Side-chain replacements in an antibody Fv against a bacterial deazaflavin-dependent nitroreductase

Target nitroreductase: MANAVWDALDGVREVEITVTGRKTGRQITHPVWFVLDEDSVFLVPVTGSDSQWYKNVRQTPMIEVSANGTALSSSATPITEAGRVEHVVGLFKAKYGADTVESYYPRHDVAVQVPLG

Starting Fv: VH: EVQLVQSGAEVKKPGSSVKVSCKASGGSFRAYSVSWVRQAPGQGLEWMGGIYIYFGGANYAQKFQGRVTITADESTSTAYMELSSLRSEDTAVYYCARRNIGRPSKSAASWGQGTLVTVSS VL: NFMLTQPHSVSESPGKTVTISCTRSSGDIGNHAVYWYQQRPGSAPTTVIYRNRRRPSGVPDRFSGSIDSSSNSASLTISGLKTEDEADYYCQSYEWDTGIRVFGGGTKLTVL

Backbone model:
């Protein structure tokens, strides 16, 4: 199961994440950019710690990652140490381009790790 | 496929420094992280540190913090490990290993051939 | 900081199956991928398992990896043992928060 999701992400630019709404308990799905490293998906919320999906993950860490008809649920881990956040942003810059990332991500205070097994 | 090629064996005196190179050929050098691993005679593998090539972020094992510096030169596709204040217990074979970032099909580590560094008076 | 503990040595007869354990001292092993390396005398290590259970091209399917979350351990299993499997085997994992990677102490496999 983890192998199928991992393989489905190879060369992919965008995934869907599904999180649990912290006020309603509803499942909320939206597309995000991501990078792969060390058997994990790394995410950066566009508005950092103010992002709604980040706040939802802080309440309910279970997150689903899906692409190309394959999905895996895993427990998200916040990354709040500045050096580690900048490491993840560096991986984003390598994948999406430095100018693009600086333009689209005004805040670099948090990131999220999602292990894929 | 293309292997990592390391610089040749060195003999060093205590108190000096050594800088070992690890040249990658083919492919995009930026797409990799490079680790440095050593092995003293008759001993196990010991991770020293590593570098993410694109942004130059390096991490070091606590044991080597302050004595090791890991760098990369994208123009020559070469990673470097420099170990200072050498002691006799630093006698070891030093390996570089690389893995692709973000491509699961290429994430198995590839290893260089090793570089023997001998520290003796 | 964490440690990975392996048995110092294991031995088994040709054709049999051996399992080499790798126990992580802290942090959930299920969130930190495990790698296995084979090293024959006088040679550089080679990867036999990456990301817990995947085999690089050219590694026989008699090599397999597994994770046991309840014991916080990984295992390398070699079935159909051959004399050419006699080598040192190392596990490795990492701690993302610090960027640190750690090897296990290594296991000498003897095929009797």
């Amino acid at each position: 199961m983890a192998n199928a999701v991992w393989d489905a992400l190879d060369g992919v630019r965008e995934v869907e994440i599904t999180v649990t709404g912290r006020k309603t308990g509803r499942q909320i799905t939206h597309p995000v950019w991501f990078v792969l490293d060390e058997d994990s998906v790394f995410l950066v919320p566009v508005t950092g710690s103010d992002s709604q999906w980040y706040k939802n993950v802080r309440q309910t860490p279970m997150i689903e990652v899906s692409a190309n008809g394959t999905a895996l649920s895993s427990s998200a881990t916040p990354i709040t140490e500045a050096g580690r956040v900048e490491h993840v942003v560096g991986l984003f810059k390598a994948k999406y381009g430095a100018d693009t990332v600086e333009s689209y991500y005004p805040r670099h205070d948090v990131a999220v790790q999602v292990p894929l097994g | 496929e293309v292997q990592l090629v390391q610089s040749g064996a060195e003999v060093k005196k205590p108190g000096s420094s050594v800088k070992v190179s690890c040249k990658a050929s083919g492919g995009s050098f930026r797409a990799y992280s490079v680790s440095w691993v050593r092995q003293a005679p008759g001993q196990g593998l010991e991770w020293m540190g590593g570098i993410y090539i694109y942004f130059g972020g390096a991490n070091y094992a606590q044991k080597f913090q302050g004595r090791v510096t890991i760098t990369a030169d994208e123009s020559t596709s070469t990673a470097y490990m420099e170990l200072s204040s050498l002691r006799s217990e630093d006698t070891a074979v030093y390996y570089c290993a690389r893995r692709n970032i973000g491509r699961p099909s290429k994430s198995a580590a590839s290893w260089g051939q090793g570089t023997l560094v001998t520290v003796s008076s | 900081n964490f440690m990975l503990t392996q048995p110092h040595s294991v031995s088994e007869s040709p054709g049999k199956t051996v399992t080499i354990s790798c126990t992580r001292s802290s942090g959930d092993i299920g969130n930190h991928a495990v790698y296995w390396y084979q090293q024959r005398p006088g040679s550089a290590p080679t990867t036999v398992i990456y990301r817990n259970r995947r085999r690089p091209s050219g590694v026989p399917d008699r090599f397999s990896g597994s994770i046991d979350s309840s014991s916080n351990s990984a295992s390398l299993t070699i079935s159909g043992l051959k004399t050419e499997d006699e080598a040192d085997y190392y596990c490795q994992s990492y701690e993302w928060d610090t960027g640190i990677r750690v090897f296990g102490g290594g296991t000498k496999l003897t095929v009797l």

The site centered on the target's acidic run D37, E38 and D39, where a strand turns into a loop. Around it lay a helix bearing W6, D7 and D10, a helical stretch from R84 to K95, the strand residues L36, F42, I79, Q113 and P115, and the terminal G117.

Binder residues are marked HC (heavy chain) or LC (light chain) and numbered sequentially along each chain, while unmarked residues belong to the target. All structures and outcomes here were computed, so they are plausible predictions that no measurement has confirmed.

1. LC R54L, in CDR-L2, left predicted binding unchanged from the starting design. The replacement traded a long, positively charged side chain for a hydrophobic one. Neither version could be placed reliably on the target, so there were no contacts to interpret, and the start remained the running best.

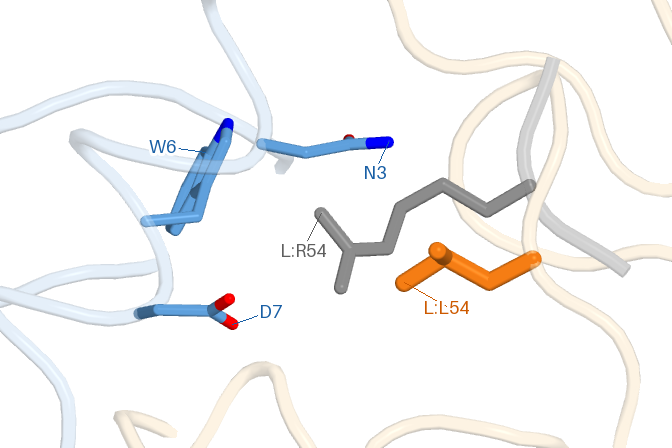
LC R54L is shown with the old side chain in gray, the new one in orange, and target residues N3, W6 and D7 in blue. Dashes in these pictures mark polar contacts in a single prediction; only those that persist from model to model count as bonds in the text.

2. LC W96S, in CDR-L3, was computed to be unfavorable and was dropped. The binding mode was still uncertain, so no particular contact could be blamed. Serine offers far less nonpolar surface than tryptophan, which may have left the loop with less to bury.

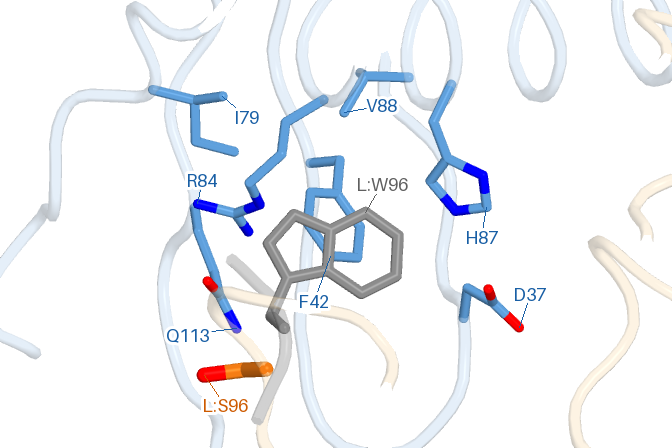
LC W96S is shown with target residues including F42, I79, R84, H87 and V88.

3. With HC G102L, in CDR-H3, predicted binding was improved. The Fv now took up a well-defined position, with the leucine resting against A94. Leucine adds a hydrophobic side chain and allows the backbone less freedom than glycine, and either effect could have helped. This mutant became the running best.

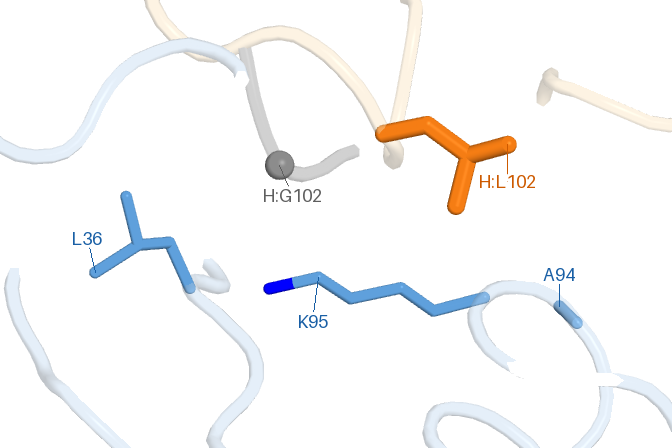
HC G102L is shown with target residues L36, A94 and K95.

4. LC R101Y, in CDR-L3, reduced predicted binding and was not kept. The arginine had formed a salt bridge with E38. Tyrosine lay against the same glutamate and hydrogen-bonded to it, but a neutral partner apparently could not stand in for a positive charge.

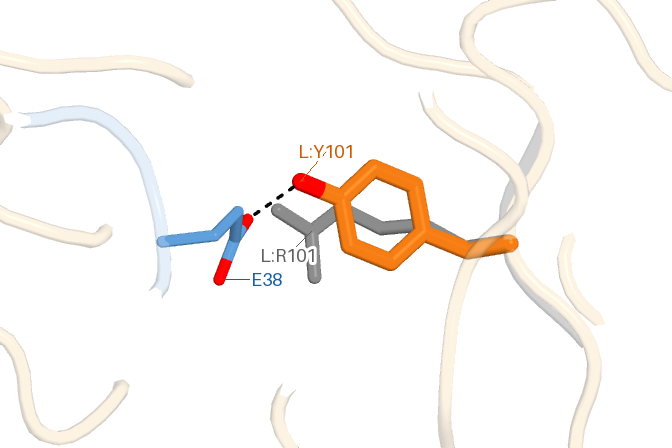
LC R101Y is shown with target residue E38.

5. LC Y94R, also in CDR-L3, made no appreciable difference to predicted binding. The tyrosine had leaned on E38 and hydrogen-bonded to D39. Arginine kept the E38 contact and formed salt bridges with D37, E38 and D39, while LC W96 exchanged its contact with V88 for one with Q113. The cost of stripping water from the charges may have offset the new pairings. The running best kept its tyrosine.

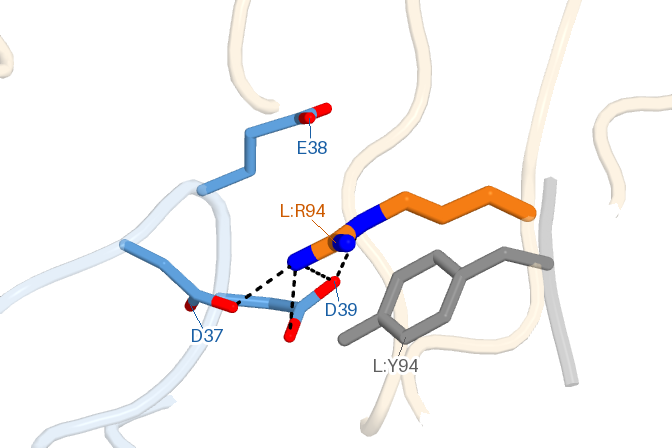
LC Y94R is shown with target residues D37, E38 and D39.

6. LC N52K, in CDR-L2, was computed to be strongly favorable. The asparagine had hydrogen-bonded to the backbone of G117, whereas lysine lay against G117 and formed a salt bridge with D39. LC R51 also paired with D39, HC Y52 met D37, and LC W96 met Q113, although D39 lost its hydrogen bonds to LC Y94 and the LC A33 backbone. A long, positive side chain reaching D39 probably helped to reseat the wider interface. The replacement was carried forward.

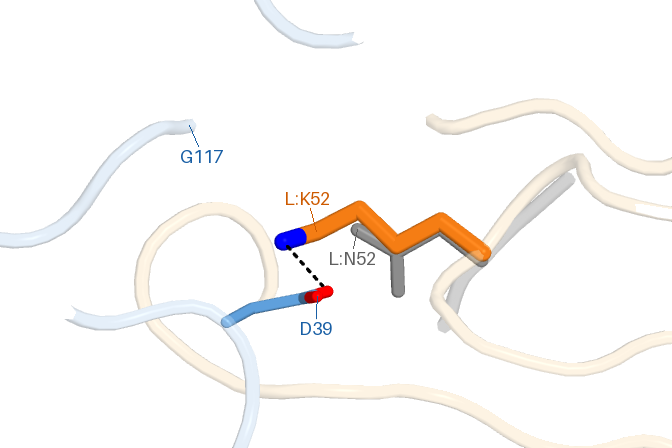
LC N52K is shown with target residues D39 and G117.

7. HC A109W, in CDR-H3, improved predicted binding and joined the running best. Neither alanine nor tryptophan made lasting contact with the target, so direct contacts did not explain the gain. Elsewhere, HC Y54 gained a hydrogen bond to the K93 backbone and HC R99 settled against E38. The large ring may have acted indirectly, by adjusting the shape of the loop.

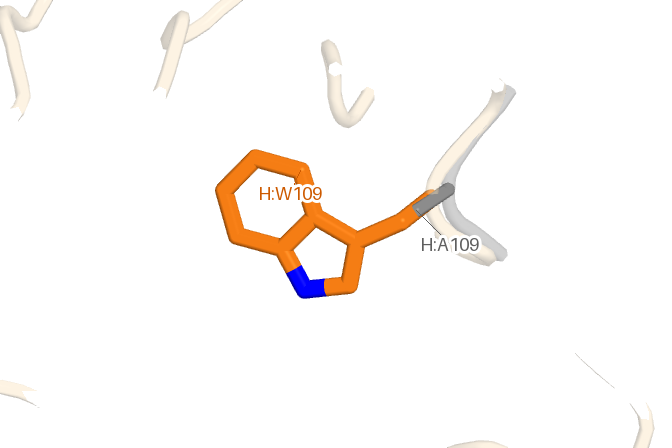
HC A109W is shown with no target residue near enough to be drawn.

8. Predicted binding was reduced by LC R101D, and the mutant was set aside. The salt bridge with E38 gave way to a carboxylate close to that glutamate, where repulsion would be expected. Together with the tyrosine mutant, this suggested that the position needed a positive charge.

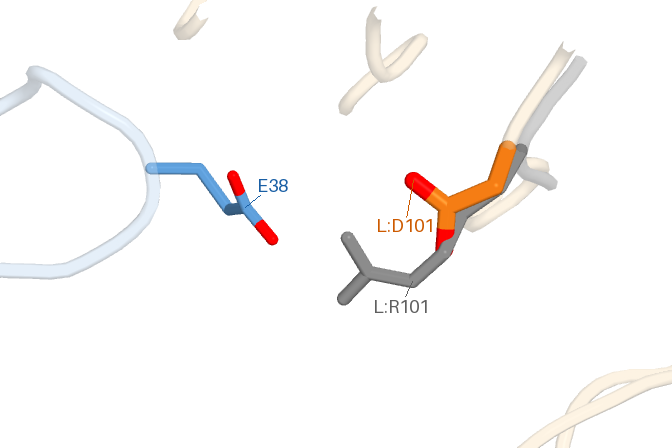
LC R101D is shown with target residue E38.

9. LC K52N, a return to the starting residue, was computed to be unfavorable. Asparagine recovered its hydrogen bond to the G117 backbone, but the salt bridges from LC K52 and LC R51 to D39 disappeared, as did the packing of HC Y52 against D37. New hydrogen bonds to D39 from LC Y94 and the LC H32 backbone, and a contact between HC R103 and G11, seemingly did not compensate. Lysine was retained.

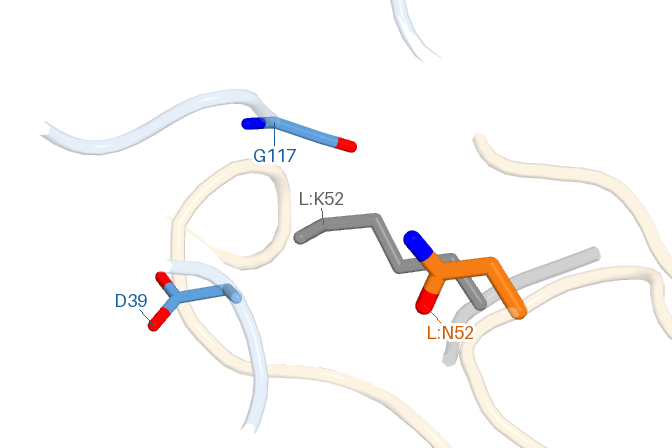
LC K52N is shown with target residues D39 and G117.

10. LC K52H lowered predicted binding and was discarded. Histidine only grazed D39 and G117. The surrounding contacts shifted much as they had with asparagine, and LC R53 also lost its hydrogen bond to the G117 backbone. Histidine is shorter than lysine and mostly uncharged at neutral pH, so both alternatives pointed to a need for reach combined with charge.

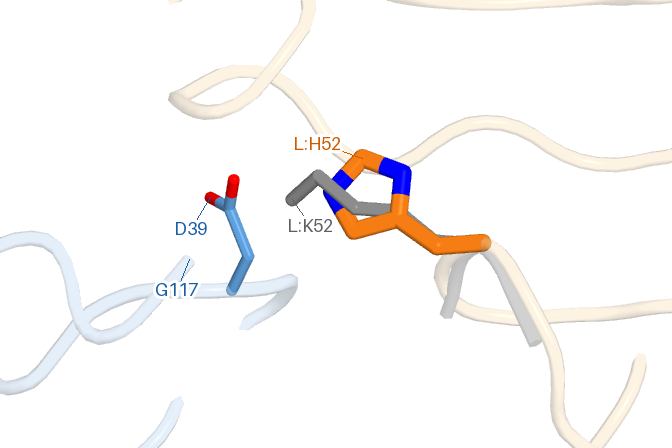
LC K52H is shown with target residues D39 and G117.

11. For LC A33D, in CDR-L1, the computed effect was unfavorable. Alanine had nestled against E38 and D39, and aspartate kept those contacts while bringing its own negative charge beside them. LC Y35 lost its hydrogen bond to E38, LC R51 lost its salt bridge with D39, and LC K52 switched from packing against G117 to bonding with its backbone. Repulsion, added bulk or both could have been responsible. Alanine stayed.

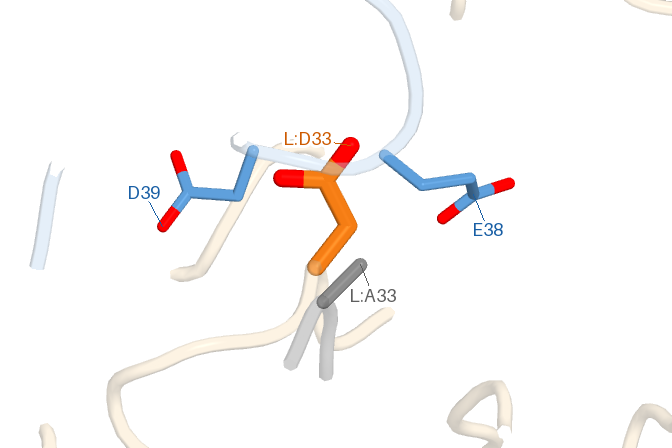
LC A33D is shown with target residues E38 and D39.

12. Predicted binding was essentially unchanged by LC D97F, in CDR-L3. The aspartate had only brushed R84, and the phenylalanine hydrogen-bonded to it through the binder's backbone, which requires no aromatic ring. LC A33 gained a backbone-to-backbone hydrogen bond with E38, and LC W96 gained a hydrogen bond to Q113 but lost contact with V88. The side chain appeared to be peripheral, and the replacement was not adopted.

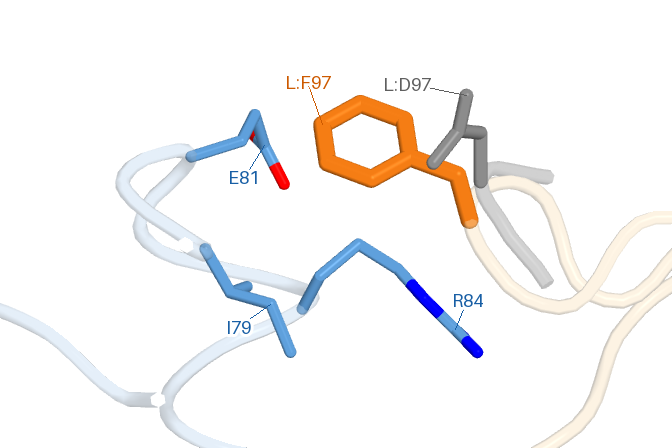
LC D97F is shown with target residues I79, E81 and R84.

13. LC A33K sharply reduced predicted binding and was rejected. Lysine touched D39 without forming a salt bridge and gave up alanine's contact with E38. Also lost were the packing of HC Y52 against D37 and of LC N31 against P115, and the hydrogen bond from HC Y54 to the K93 backbone. Since both charges fared worse than alanine, space was probably the constraint here, even beside acidic residues.

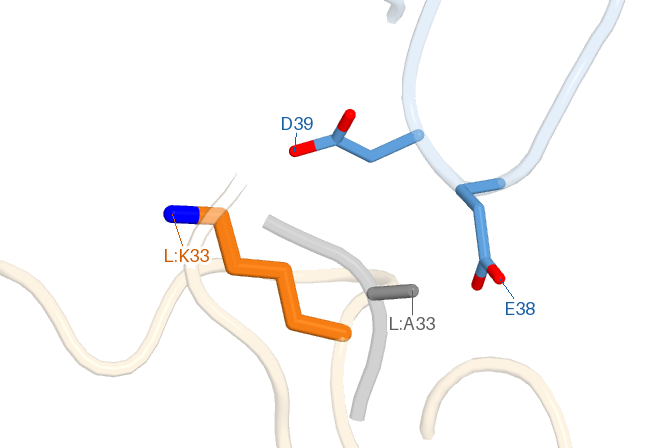
LC A33K is shown with target residues E38 and D39.

14. HC P104Y, in CDR-H3, was computed to be about neutral. Proline had sat against W6, D10 and L36. Tyrosine covered W6, L36 and D37, hydrogen-bonded to the side chain and backbone of D39, and used its own backbone to bond to D10. The salt bridges from HC R103 to D10 and from LC R51 to D39 were lost, so gains and losses may have cancelled. Proline remained in the running best.

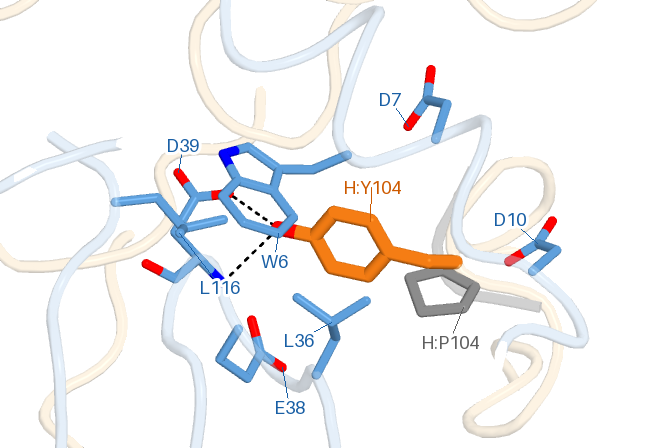
HC P104Y is shown with target residues including W6, D10, L36 and D39.

15. With HC R103E, in CDR-H3, predicted binding stayed about level, and the running best stood. The arginine's salt bridge with D10 dwindled to a marginal contact, and LC R51 no longer paired with D39. Tolerance of a full charge reversal suggested that the D10 bridge contributed little, as is common for ion pairs exposed to water.

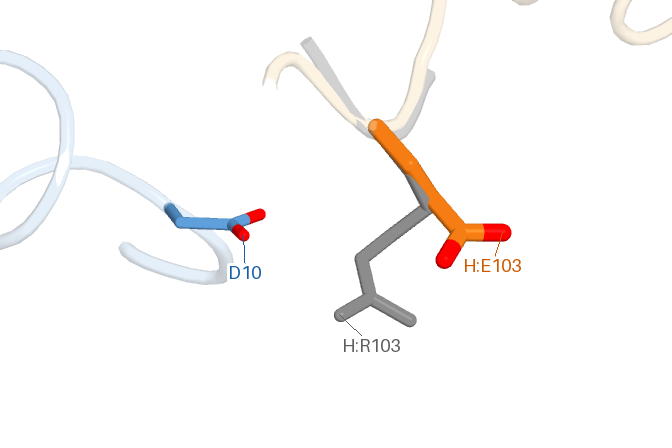
HC R103E is shown with target residue D10.

16. LC R54S had no clear effect on predicted binding and was not carried forward. Arginine had formed a salt bridge with D7, whereas serine scarcely reached N3. The bridge from LC R51 to D39 was again lost without evident cost. In keeping with the earlier leucine mutant, this position seemed to depend little on its charge.

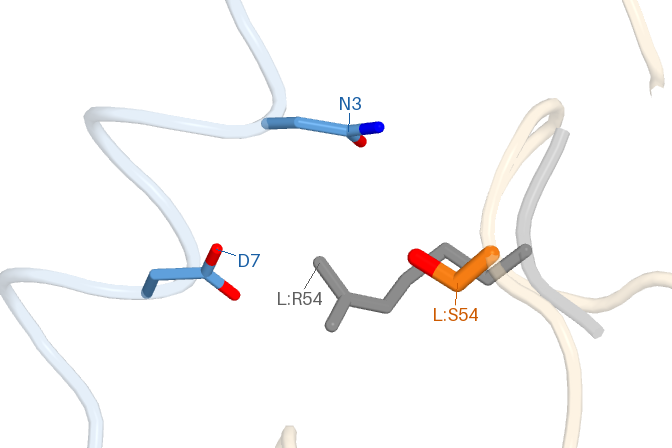
LC R54S is shown with target residues N3 and D7.

The best design overall carried HC G102L, HC A109W and LC N52K. Its predicted binding was greatly improved over the start, and its interface was modelled with confidence.

Final Fv: VH: EVQLVQSGAEVKKPGSSVKVSCKASGGSFRAYSVSWVRQAPGQGLEWMGGIYIYFGGANYAQKFQGRVTITADESTSTAYMELSSLRSEDTAVYYCARRNILRPSKSAWSWGQGTLVTVSS VL: NFMLTQPHSVSESPGKTVTISCTRSSGDIGNHAVYWYQQRPGSAPTTVIYRKRRRPSGVPDRFSGSIDSSSNSASLTISGLKTEDEADYYCQSYEWDTGIRVFGGGTKLTVL

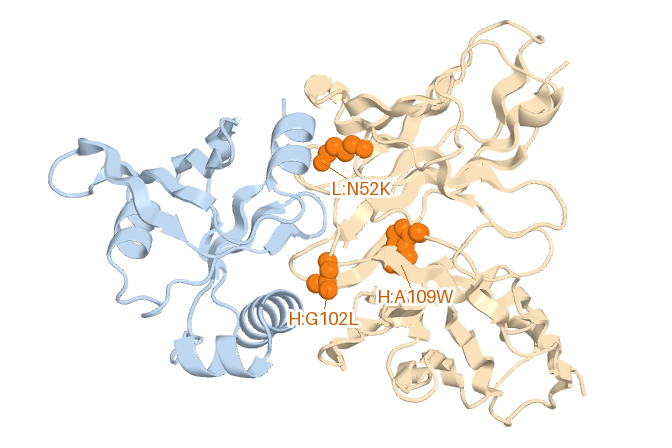
The whole final complex is shown with the target in pale blue, the binder in pale orange, and the side chains that differ from the start as orange spheres.

Above all, the predictions favored long, positive side chains at particular places around the target's acidic run: LC K52 facing D39 and LC R101 facing E38. HC R99, HC Y52 and LC Y35 also engaged this run, although they were never varied. Close against E38 and D39, the preferred residue was the small, neutral LC A33.

Around that charged center, the predictions favored hydrophobic bulk, with HC L102 against A94 and K95, and LC W96 among F42, I79, R84, H87, V88 and Q113. HC Y54 and HC F55, both untested, added aromatic cover along the helix, and HC W109 helped without a steady target contact of its own.

The changes to avoid, by these predictions, were neutral or acidic replacements for LC R101, shorter and uncharged ones for LC K52, larger charged ones for LC A33, and very small residues in place of LC W96 or HC L102. Salt bridges to D7 and D10, and that from LC R51 to D39, appeared dispensable, while those added by LC Y94R brought no gain. Where a charge sat mattered more to predicted binding than how many ion pairs were made.